# A nanobody against acyl-coenzyme A thioesterase THEM4

Target, THEM4 from Lachnospiraceae: MTEKVQFKHCFVCGPENPIGLHVPIEEGDKKAWCRWTAGEDFAGYTNVLHGGIMASIMDDLMAHATYSLGIEVVTAHLEMDYKSPAYIGDELDCEAHVTDVGKGRSMRLEGTIYCGDRLVVQARSVMVIVAHFGEDKK

Starting nanobody (VHH): QVQLQESGGGLVQPGGSLRLSCAASGSSISFYRMGWYRQAPGKQRELVAAISSAGMTTYADSVKGRFTISRDNAKNTVYLQMNSLKPEDTAVYYCTAILLMSEPRYWGQGTQVTVSS

Modelled complex:
């Protein structure tokens, strides 16, 4: 597979979702990351980035971290620890990686969001394998 | 757990360069967020630069454009290239490593950098 897997209408990374975040996600071996600036349209409380926006970015990153394995996943569990606020205008460094490939169809991942050297989010997830790219056409 | 050992400090004239190294042992640094902090006499320890496991870098404003952090996971080593050094860069420089917030941040013993005529 020489091209990045992309879902056109994904709220986070989809290029064709007119209300999406359009996060530029990068992928490596069992990891994914992005740098993204919190826009004012994504506020919760005044001047504070909505925690749900950060959760959506983490969820999408955790799926992208599995794509080097040739698999499509769905989220079974996502745990978000909000360690400090993110403010509108903050430049966020977000990343996720696979920590454990279980015996069955599940995987565990971890991720973080930093603003500079300040930890904003620590996250963990369980993903379930639902397909293999290019192999499910039998 | 990881152990960190800094090297490459010394005395240098203003405008000069130094390259600091941080050799890690005990564990691979591949998933660690690595960094450099410094502490001048009578001052608080401050961030100089950090580099994520994915290679994303962050710099203090006072060093942007002059210092470059890098990592070589195969050698289990982190570097700080310091160019255009100024007297205010004089400090003890500490290498740091952190994996998770629930685990301790690891620190090296430090290496002295002195920028003086």
């Amino acid at each position: 597979m020489t091209e990045k897997v992309q879902f056109k209408h994904c709220f986070v990374c989809g290029p064709e979702n007119p209300i999406g975040l359009h996060v530029p996600i990068e992928e490596g071996d069992k990891k994914a990351w992005c740098r993204w600036t919190a826009g004012e349209d994504f506020a919760g409380y005044t001047n504070v980035l909505h925690g749900g926006i950060m959760a959506s970015i983490m969820d999408d990153l955790m799926a992208h971290a599995t794509y080097s394995l040739g698999i499509e996943v769905v989220t079974a569990h996502l745990e978000m620890d909000y360690k400090s606020p993110a403010y509108i205008g903050d430049e966020l460094d977000c990343e996720a990686h696979v920590t454990d490939v279980g015996k069955g169809r599940s995987m565990r991942l971890e991720g973080t969001i930093y603003c500079g050297d300040r930890l904003v989010v620590q996250a963990r997830s369980v993903m379930v394998i639902v397909a293999h790219f290019g192999e499910d056409k039998k | 757990q990881v152990q960190l050992q800094e090297s490459g400090g010394g005395l240098v004239q203003p405008g000069g360069s130094l390259r600091l190294s941080c050799a890690a042992s005990g564990s691979s640094i591949s998933f660690y967020r690595m960094g450099w902090y410094r502490q001048a006499p009578g001052k608080q320890r401050e961030l100089v630069a950090a580099i994520s496991s994915a290679g994303m870098t962050t710099y203090a404003d006072s060093v942007k454009g002059r210092f470059t952090i890098s990592r070589d996971n195969a050698k289990n080593t982190v570097y700080l290239q310091m160019n255009s050094l100024k007297p205010e860069d004089t400090a003890v420089y500490y290498c740091t490593a952190i994996l998770l917030m629930s685990e301790p941040r690891y620190w090296g013993q430090g290496t002295q950098v002195t920028v003086s005529s």

The site lay mainly on the target's β-strands, with K83, G116 and D117 contributed by loops. The binder's CDR2 lay against target W33, R35, D93 and E95, with binder S52 and S53 hydrogen-bonded to E95. Target D117 was held by a salt bridge from CDR1 residue R33, a hydrogen bond from framework Y37 and packing from framework L47.

All structures and changes in binding described here were computed, and none was checked by experiment. Residues are numbered sequentially along each chain, without an antibody numbering scheme. Mutations were always in the binder, and each design was made from and compared with the best so far, called the baseline.

## S30D/A54T/S102L

In the starting nanobody, S30 in CDR1 grazed target K31, A54 in CDR2 rested against target W33 and E95, and S102 in CDR3 had no stable partner. The design carrying S30D/A54T/S102L scored below this baseline and could not be placed reliably on the target. A branched threonine may have crowded the space at 54, although its effect was not isolated.

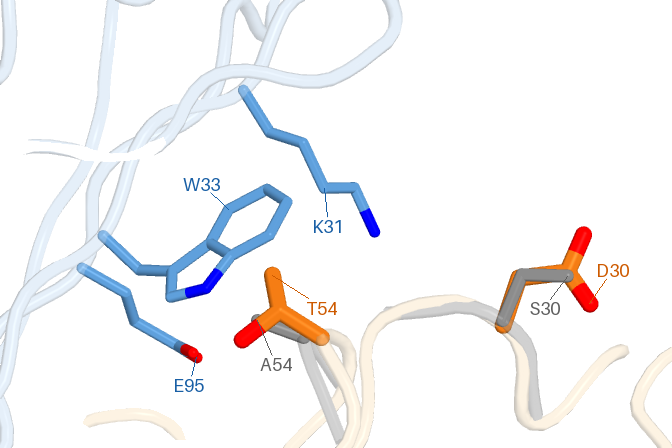
A54T and S30D overlaid on the baseline pose, with old side chains gray, new ones orange, and target K31, W33 and E95 blue. Throughout, dashed lines are the polar contacts of just the one model drawn; the text goes by what most predictions agree on, which may be fewer bonds.

## L100M/R105E

L100M/R105E altered two CDR3 residues at the margin of the interface: L100 brushed target Q122, and R105 brushed target D117. The result was a poorer predicted binder with an uncertain pose. Reversing a positive charge near the acidic D117 could have introduced repulsion, but the methionine may also have contributed.

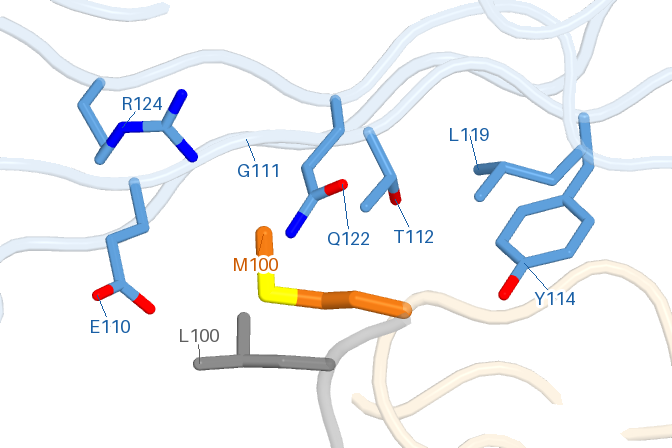
L100M near target E110, T112, Y114 and Q122.

## R33F/M56L/T58Y

R33, besides its salt bridge to target D117, lay against Y114 and hydrogen-bonded to the G116 backbone. In CDR2, M56 covered target W33, D93 and E95, while T58 touched target G116. With R33F/M56L/T58Y, the design underperformed in silico, and no dependable pose emerged. Phenylalanine can supply neither of arginine's polar interactions, which made it a plausible cause among the three mutations.

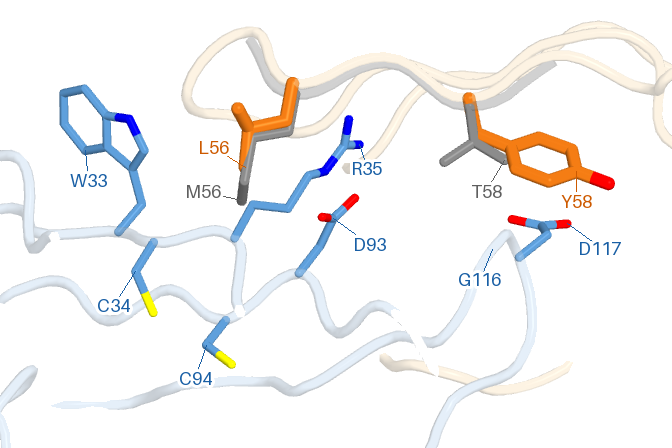
M56L and T58Y overlaid on the baseline pose beside target W33, D93 and G116.

## S28T/M56I/I98V

S28T/M56I/I98V combined three conservative mutations. S28 in CDR1 made no lasting contact, M56 lay on target W33, D93 and E95, and I98 in CDR3 only just reached target Y114. The design scored below the baseline. Its placement was unresolved, leaving no contacts from which to explain the loss.

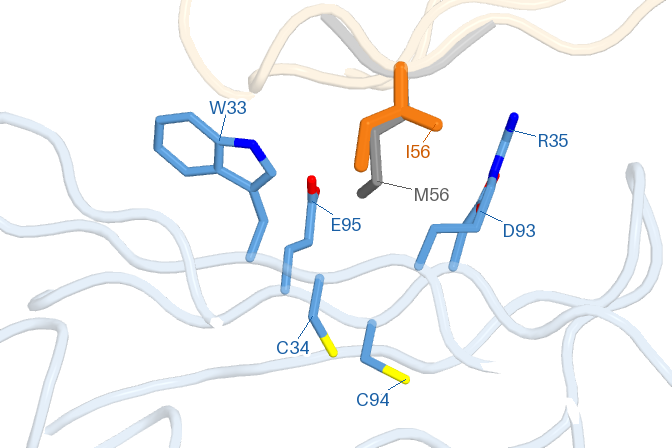
M56I superimposed on the baseline pose near target W33, D93 and E95.

## A54Y/M56K

A54Y/M56K introduced an aromatic ring and a positive charge into CDR2, where both original residues touched target W33 and E95, and M56 also met D93. The modelled interface deteriorated, and no convincing arrangement was found. Lysine might have paired with the nearby acids, but any benefit was perhaps outweighed by tyrosine's bulk or the loss of methionine's packing.

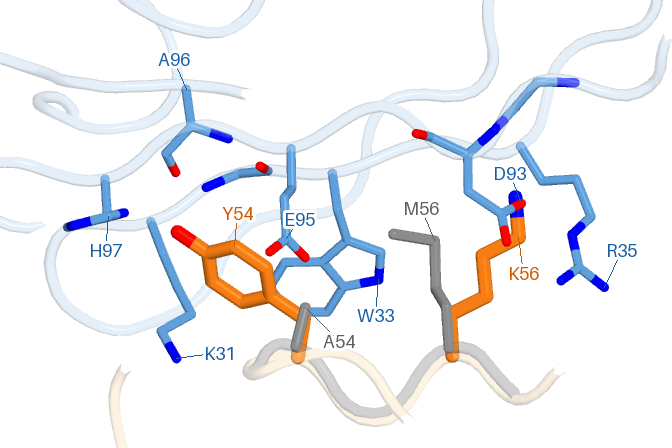
A54Y and M56K overlaid on the baseline pose with target K31, W33, D93 and E95.

## F31L/M56E

F31 in CDR1 leaned on target H97, and M56 spanned target W33, D93 and E95. F31L/M56E gave a poorer predicted binder whose orientation remained uncertain. A glutamate beside two target carboxylates was the likelier liability, though the mutations were not tested separately.

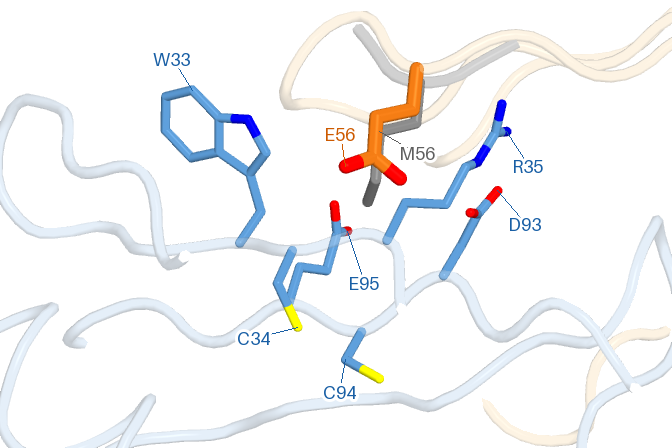
M56E superimposed on the baseline pose beside target W33, D93 and E95.

## A54Q

A54Q alone replaced the methyl group lying against target W33 and E95 with a longer, polar side chain. This design underperformed in silico and yielded no trustworthy pose. Threonine, tyrosine and glutamine had now all appeared at 54 in lower-scoring designs, suggesting that the position had little room to spare.

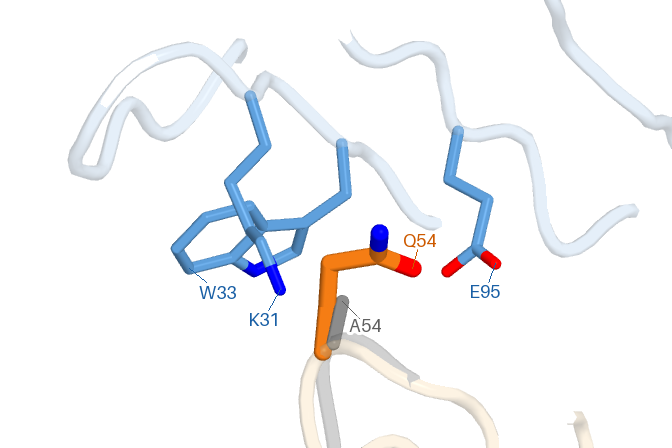
A54Q overlaid on the baseline pose near target K31, W33 and E95.

## P104E

P104E exchanged a CDR3 proline that had no persistent target contact for glutamate. The design scored far above the starting nanobody and became the baseline.

E104 had no steady partner either, but its neighbors gained packing: binder L100 against target E95, M101 against target Q122, and E103 against target K83. The backbone hydrogen bond from binder S53 to target K31 was lost. Removing proline's backbone constraint may have let CDR3 settle onto the target, although an effect of the added charge could not be excluded.

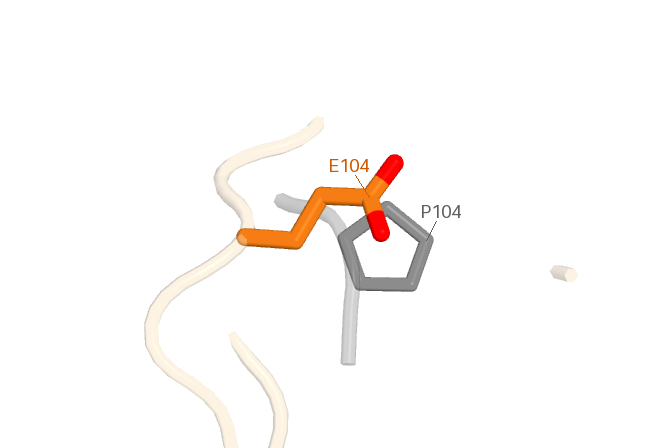
P104E, with no target residue close enough to be drawn.

## M101G

M101 in CDR3 stretched across target E110, Q122, A123 and R124, and its backbone hydrogen-bonded to Q122. When M101G removed the side chain, the modelled interface deteriorated. Glycine only skimmed E110 and Q122, and binder L100 left target E95. Lost packing and a more flexible loop were both reasonable explanations.

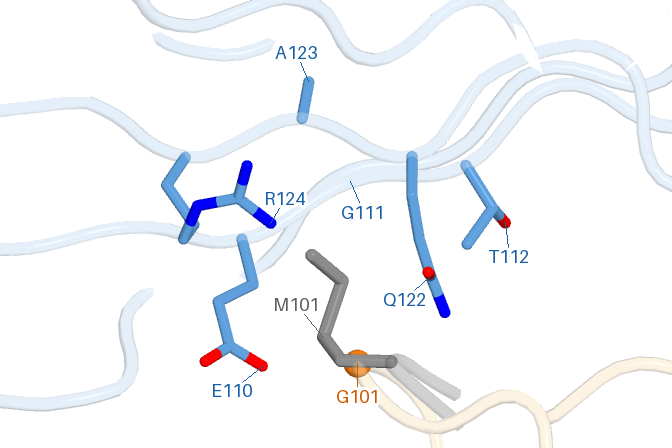
M101G beside target E110, Q122, A123 and R124.

## M101F/E103D

M101F/E103D changed the same methionine together with E103, which lay against target K83 and formed a salt bridge with it. The design was a much poorer predicted binder.

F101 kept methionine's packing partners but lacked the backbone hydrogen bond to target Q122, and D103 held no stable contact. Binder L100 shifted from target E95 to E110, G111 and Q122. Aspartate was probably too short to reach K83, and the rigid ring may have displaced the backbone; their shares of the loss were unknown.

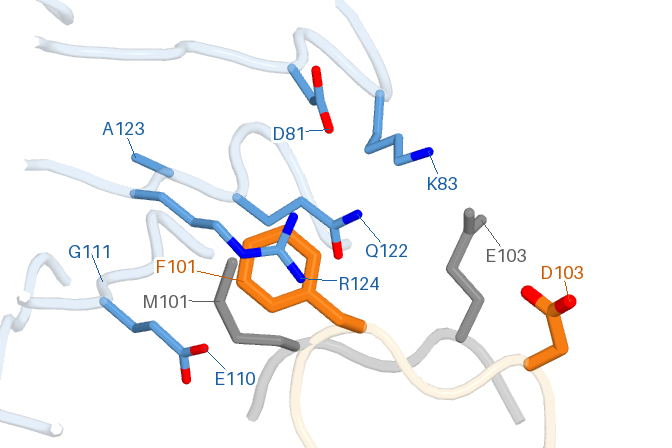
M101F and E103D with target K83, E110, Q122 and R124.

## R33Q

R33Q put a neutral amide in place of the arginine that engaged target Y114, G116 and D117. It scored far below the baseline, and the complex could no longer be modelled with confidence. This single mutation suggested that arginine's charge and reach anchored the binder to the D117 loop, in keeping with the earlier design containing R33F.

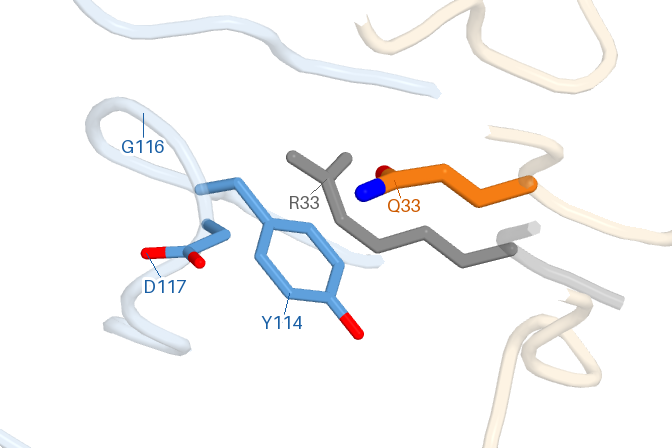
R33Q near target Y114, G116 and D117.

## I98D

I98D placed a carboxylate where isoleucine had made only glancing contact with target Y114. The modelled interface deteriorated sharply. D98 still grazed Y114, but binder M101 lost its backbone hydrogen bond to target Q122, and L100 moved from target E95 to E110. A nonpolar residue at 98 therefore seemed to matter for supporting the shape of CDR3.

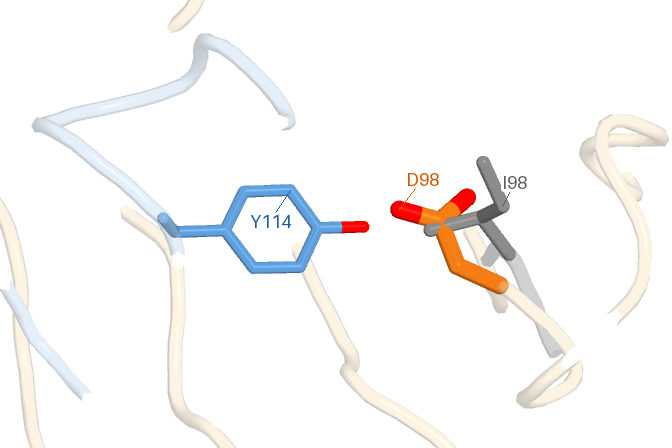
I98D beside target Y114.

## T57P

T57P altered a CDR2 residue whose backbone hydrogen-bonded to target R35. The design scored about level with the baseline and was not carried forward. Proline kept the bond, presumably because it relied on the backbone carbonyl, which proline also offers.

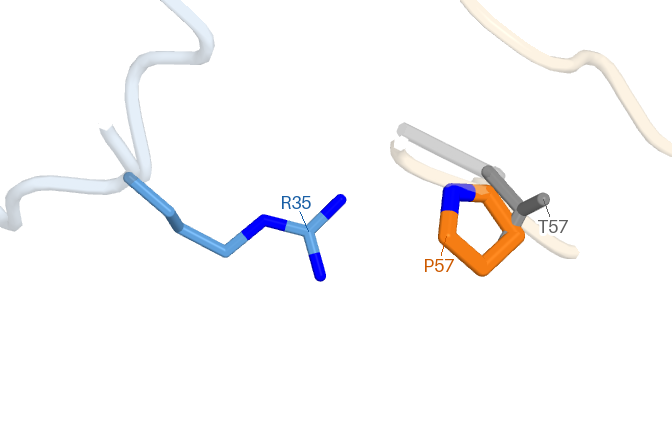
T57P beside target R35.

## M101T

M101T substituted a short, branched side chain for the methionine covering target E110, Q122, A123 and R124. It underperformed by a wide margin in silico. T101 touched only E110, while binder L100 left target E95 and formed its own backbone hydrogen bond to Q122. That bond apparently could not make up for the loss of methionine's reach.

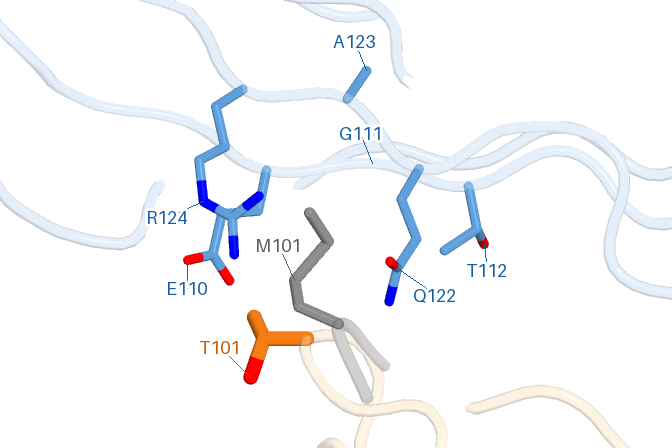
M101T with target E110, Q122, A123 and R124.

## E103Q

E103Q preserved the length of the side chain paired with target K83 but removed its charge. This made a poorer predicted binder. Q103 turned to hydrogen-bond with target Y114 and lie against L119 and Q122. Meanwhile, binder L100 lost its packing on target E95 and T112, and M101 its packing on Q122. The salt bridge had probably helped hold the whole loop in position.

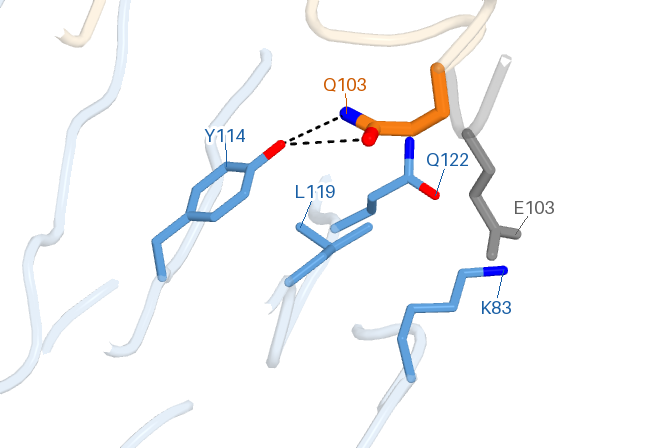
E103Q among target K83, Y114, L119 and Q122.

## F31L/T58V

F31L/T58V changed the ring resting on target H97 and the threonine against target G116. The design outperformed the baseline in silico, and both mutations were carried forward with P104E.

L31 and V58 kept the same partners, so the contacts did not explain the gain. Valine's methyl group may have suited the spot better than threonine's hydroxyl, but neither mutation could be credited alone. Leucine's acceptance at 31 also strengthened the suspicion against M56E in the earlier pair.

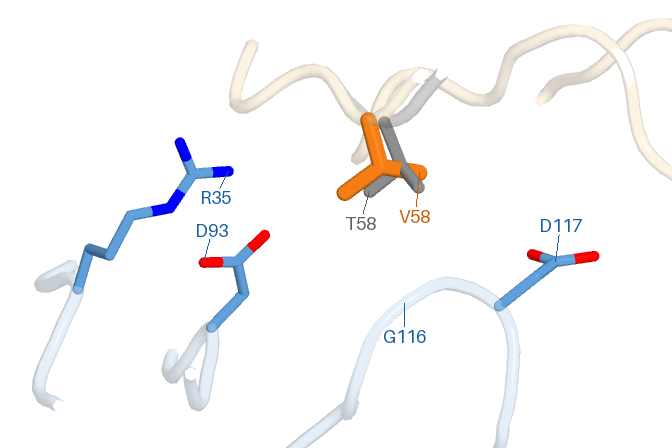
T58V near target R35, D93, G116 and D117.

## M56N/L100Y/M101F

In the new baseline, M56 touched target W33 and D93, and L100 touched target E95 and T112. M101 lay on target E110, Q122 and R124, retaining its backbone bond to Q122. With M56N/L100Y/M101F, the design scored far lower and had no reliable pose. Adjacent aromatic rings may have crowded CDR3, while asparagine offered less nonpolar surface to W33.

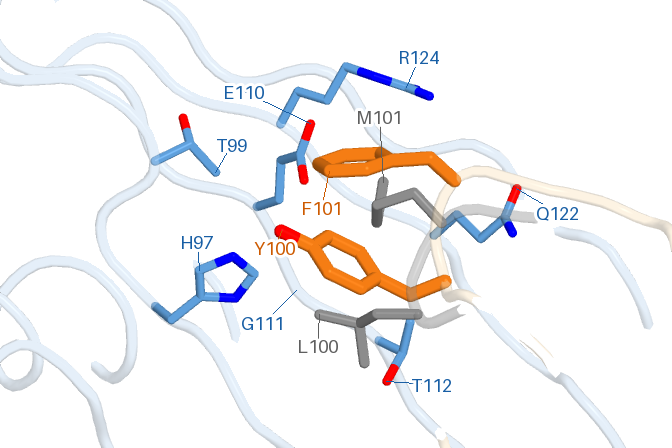
M101F and L100Y overlaid on the baseline pose near target E110, T112, Q122 and R124.

## M56I/I98V/L99K

M56I/I98V/L99K replaced the methionine on target W33 and D93, the isoleucine skimming target Y114, and a CDR3 leucine without a regular partner. The modelled interface improved, and this design became the baseline.

I56 and V98 kept their predecessors' contacts, and K99 found no stable one. Binder L100 traded target E95 for E110, and M101 lost its packing on target R124. These shifts did not clearly explain the gain, but they showed that L100 could do without E95. M56I and I98V had earlier scored lower alongside S28T, so the difference could have come from either accompanying mutation or from the altered baseline.

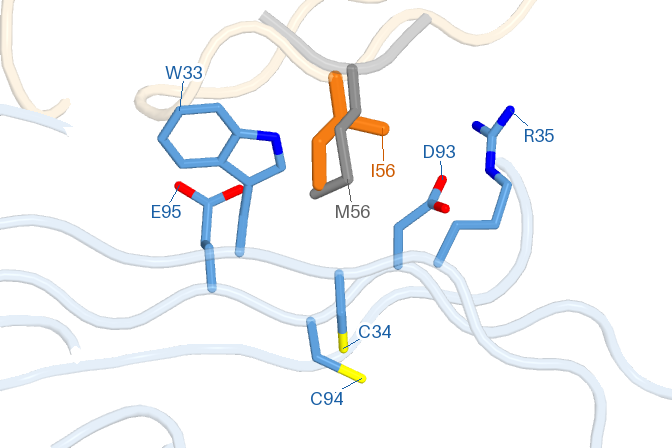
M56I beside target W33, R35, D93 and E95.

## The resulting nanobody

The best design overall: QVQLQESGGGLVQPGGSLRLSCAASGSSISLYRMGWYRQAPGKQRELVAAISSAGITVYADSVKGRFTISRDNAKNTVYLQMNSLKPEDTAVYYCTAVKLMSEERYWGQGTQVTVSS

It carried F31L/M56I/T58V/I98V/L99K/P104E and was a far better predicted binder than the starting nanobody, with a confidently modelled interface. The contacts around target D117 persisted, joined by a salt bridge from binder R105. The backbones of binder M101 and S102 both hydrogen-bonded to target Q122.

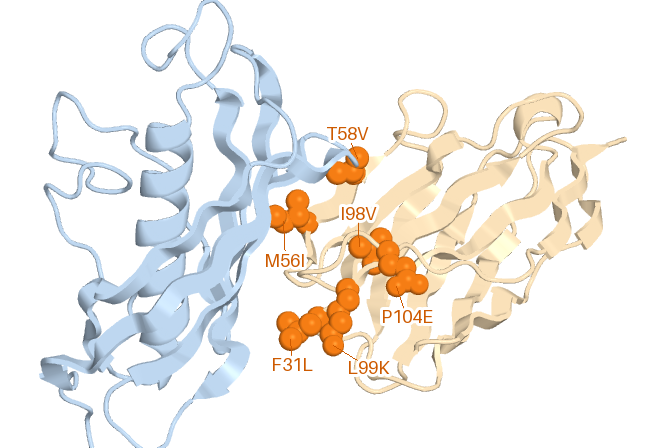
The final complex, with the target pale blue, the binder pale orange and the side chains that differ from the start as orange spheres.

## What this target wants from a binder

The predictions favored two charged anchors: binder R33 at target D117, supported by framework Y37 and L47, and binder E103 at target K83. They also favored a long, flexible methionine at 101 over target E110, Q122 and A123. Glutamate in place of proline at 104 gave the one large gain, apparently by way of neighboring CDR3 residues.

Elsewhere, the best models used modest aliphatic side chains: leucine at 31 against target H97, alanine at 54 and isoleucine at 56 against target W33, valine at 58 against target G116, and leucine at 100 against target T112. Binder S52 and the adjoining CDR2 backbone supplied hydrogen bonds to target E95.

The predictions argued against neutralizing either anchor, shortening M101, enlarging A54 or putting aspartate in place of the nonpolar residue at 98. Charged or polar residues at 56 and aromatic rings at 100 or 101 also looked unfavorable, though that evidence came only from combined mutations.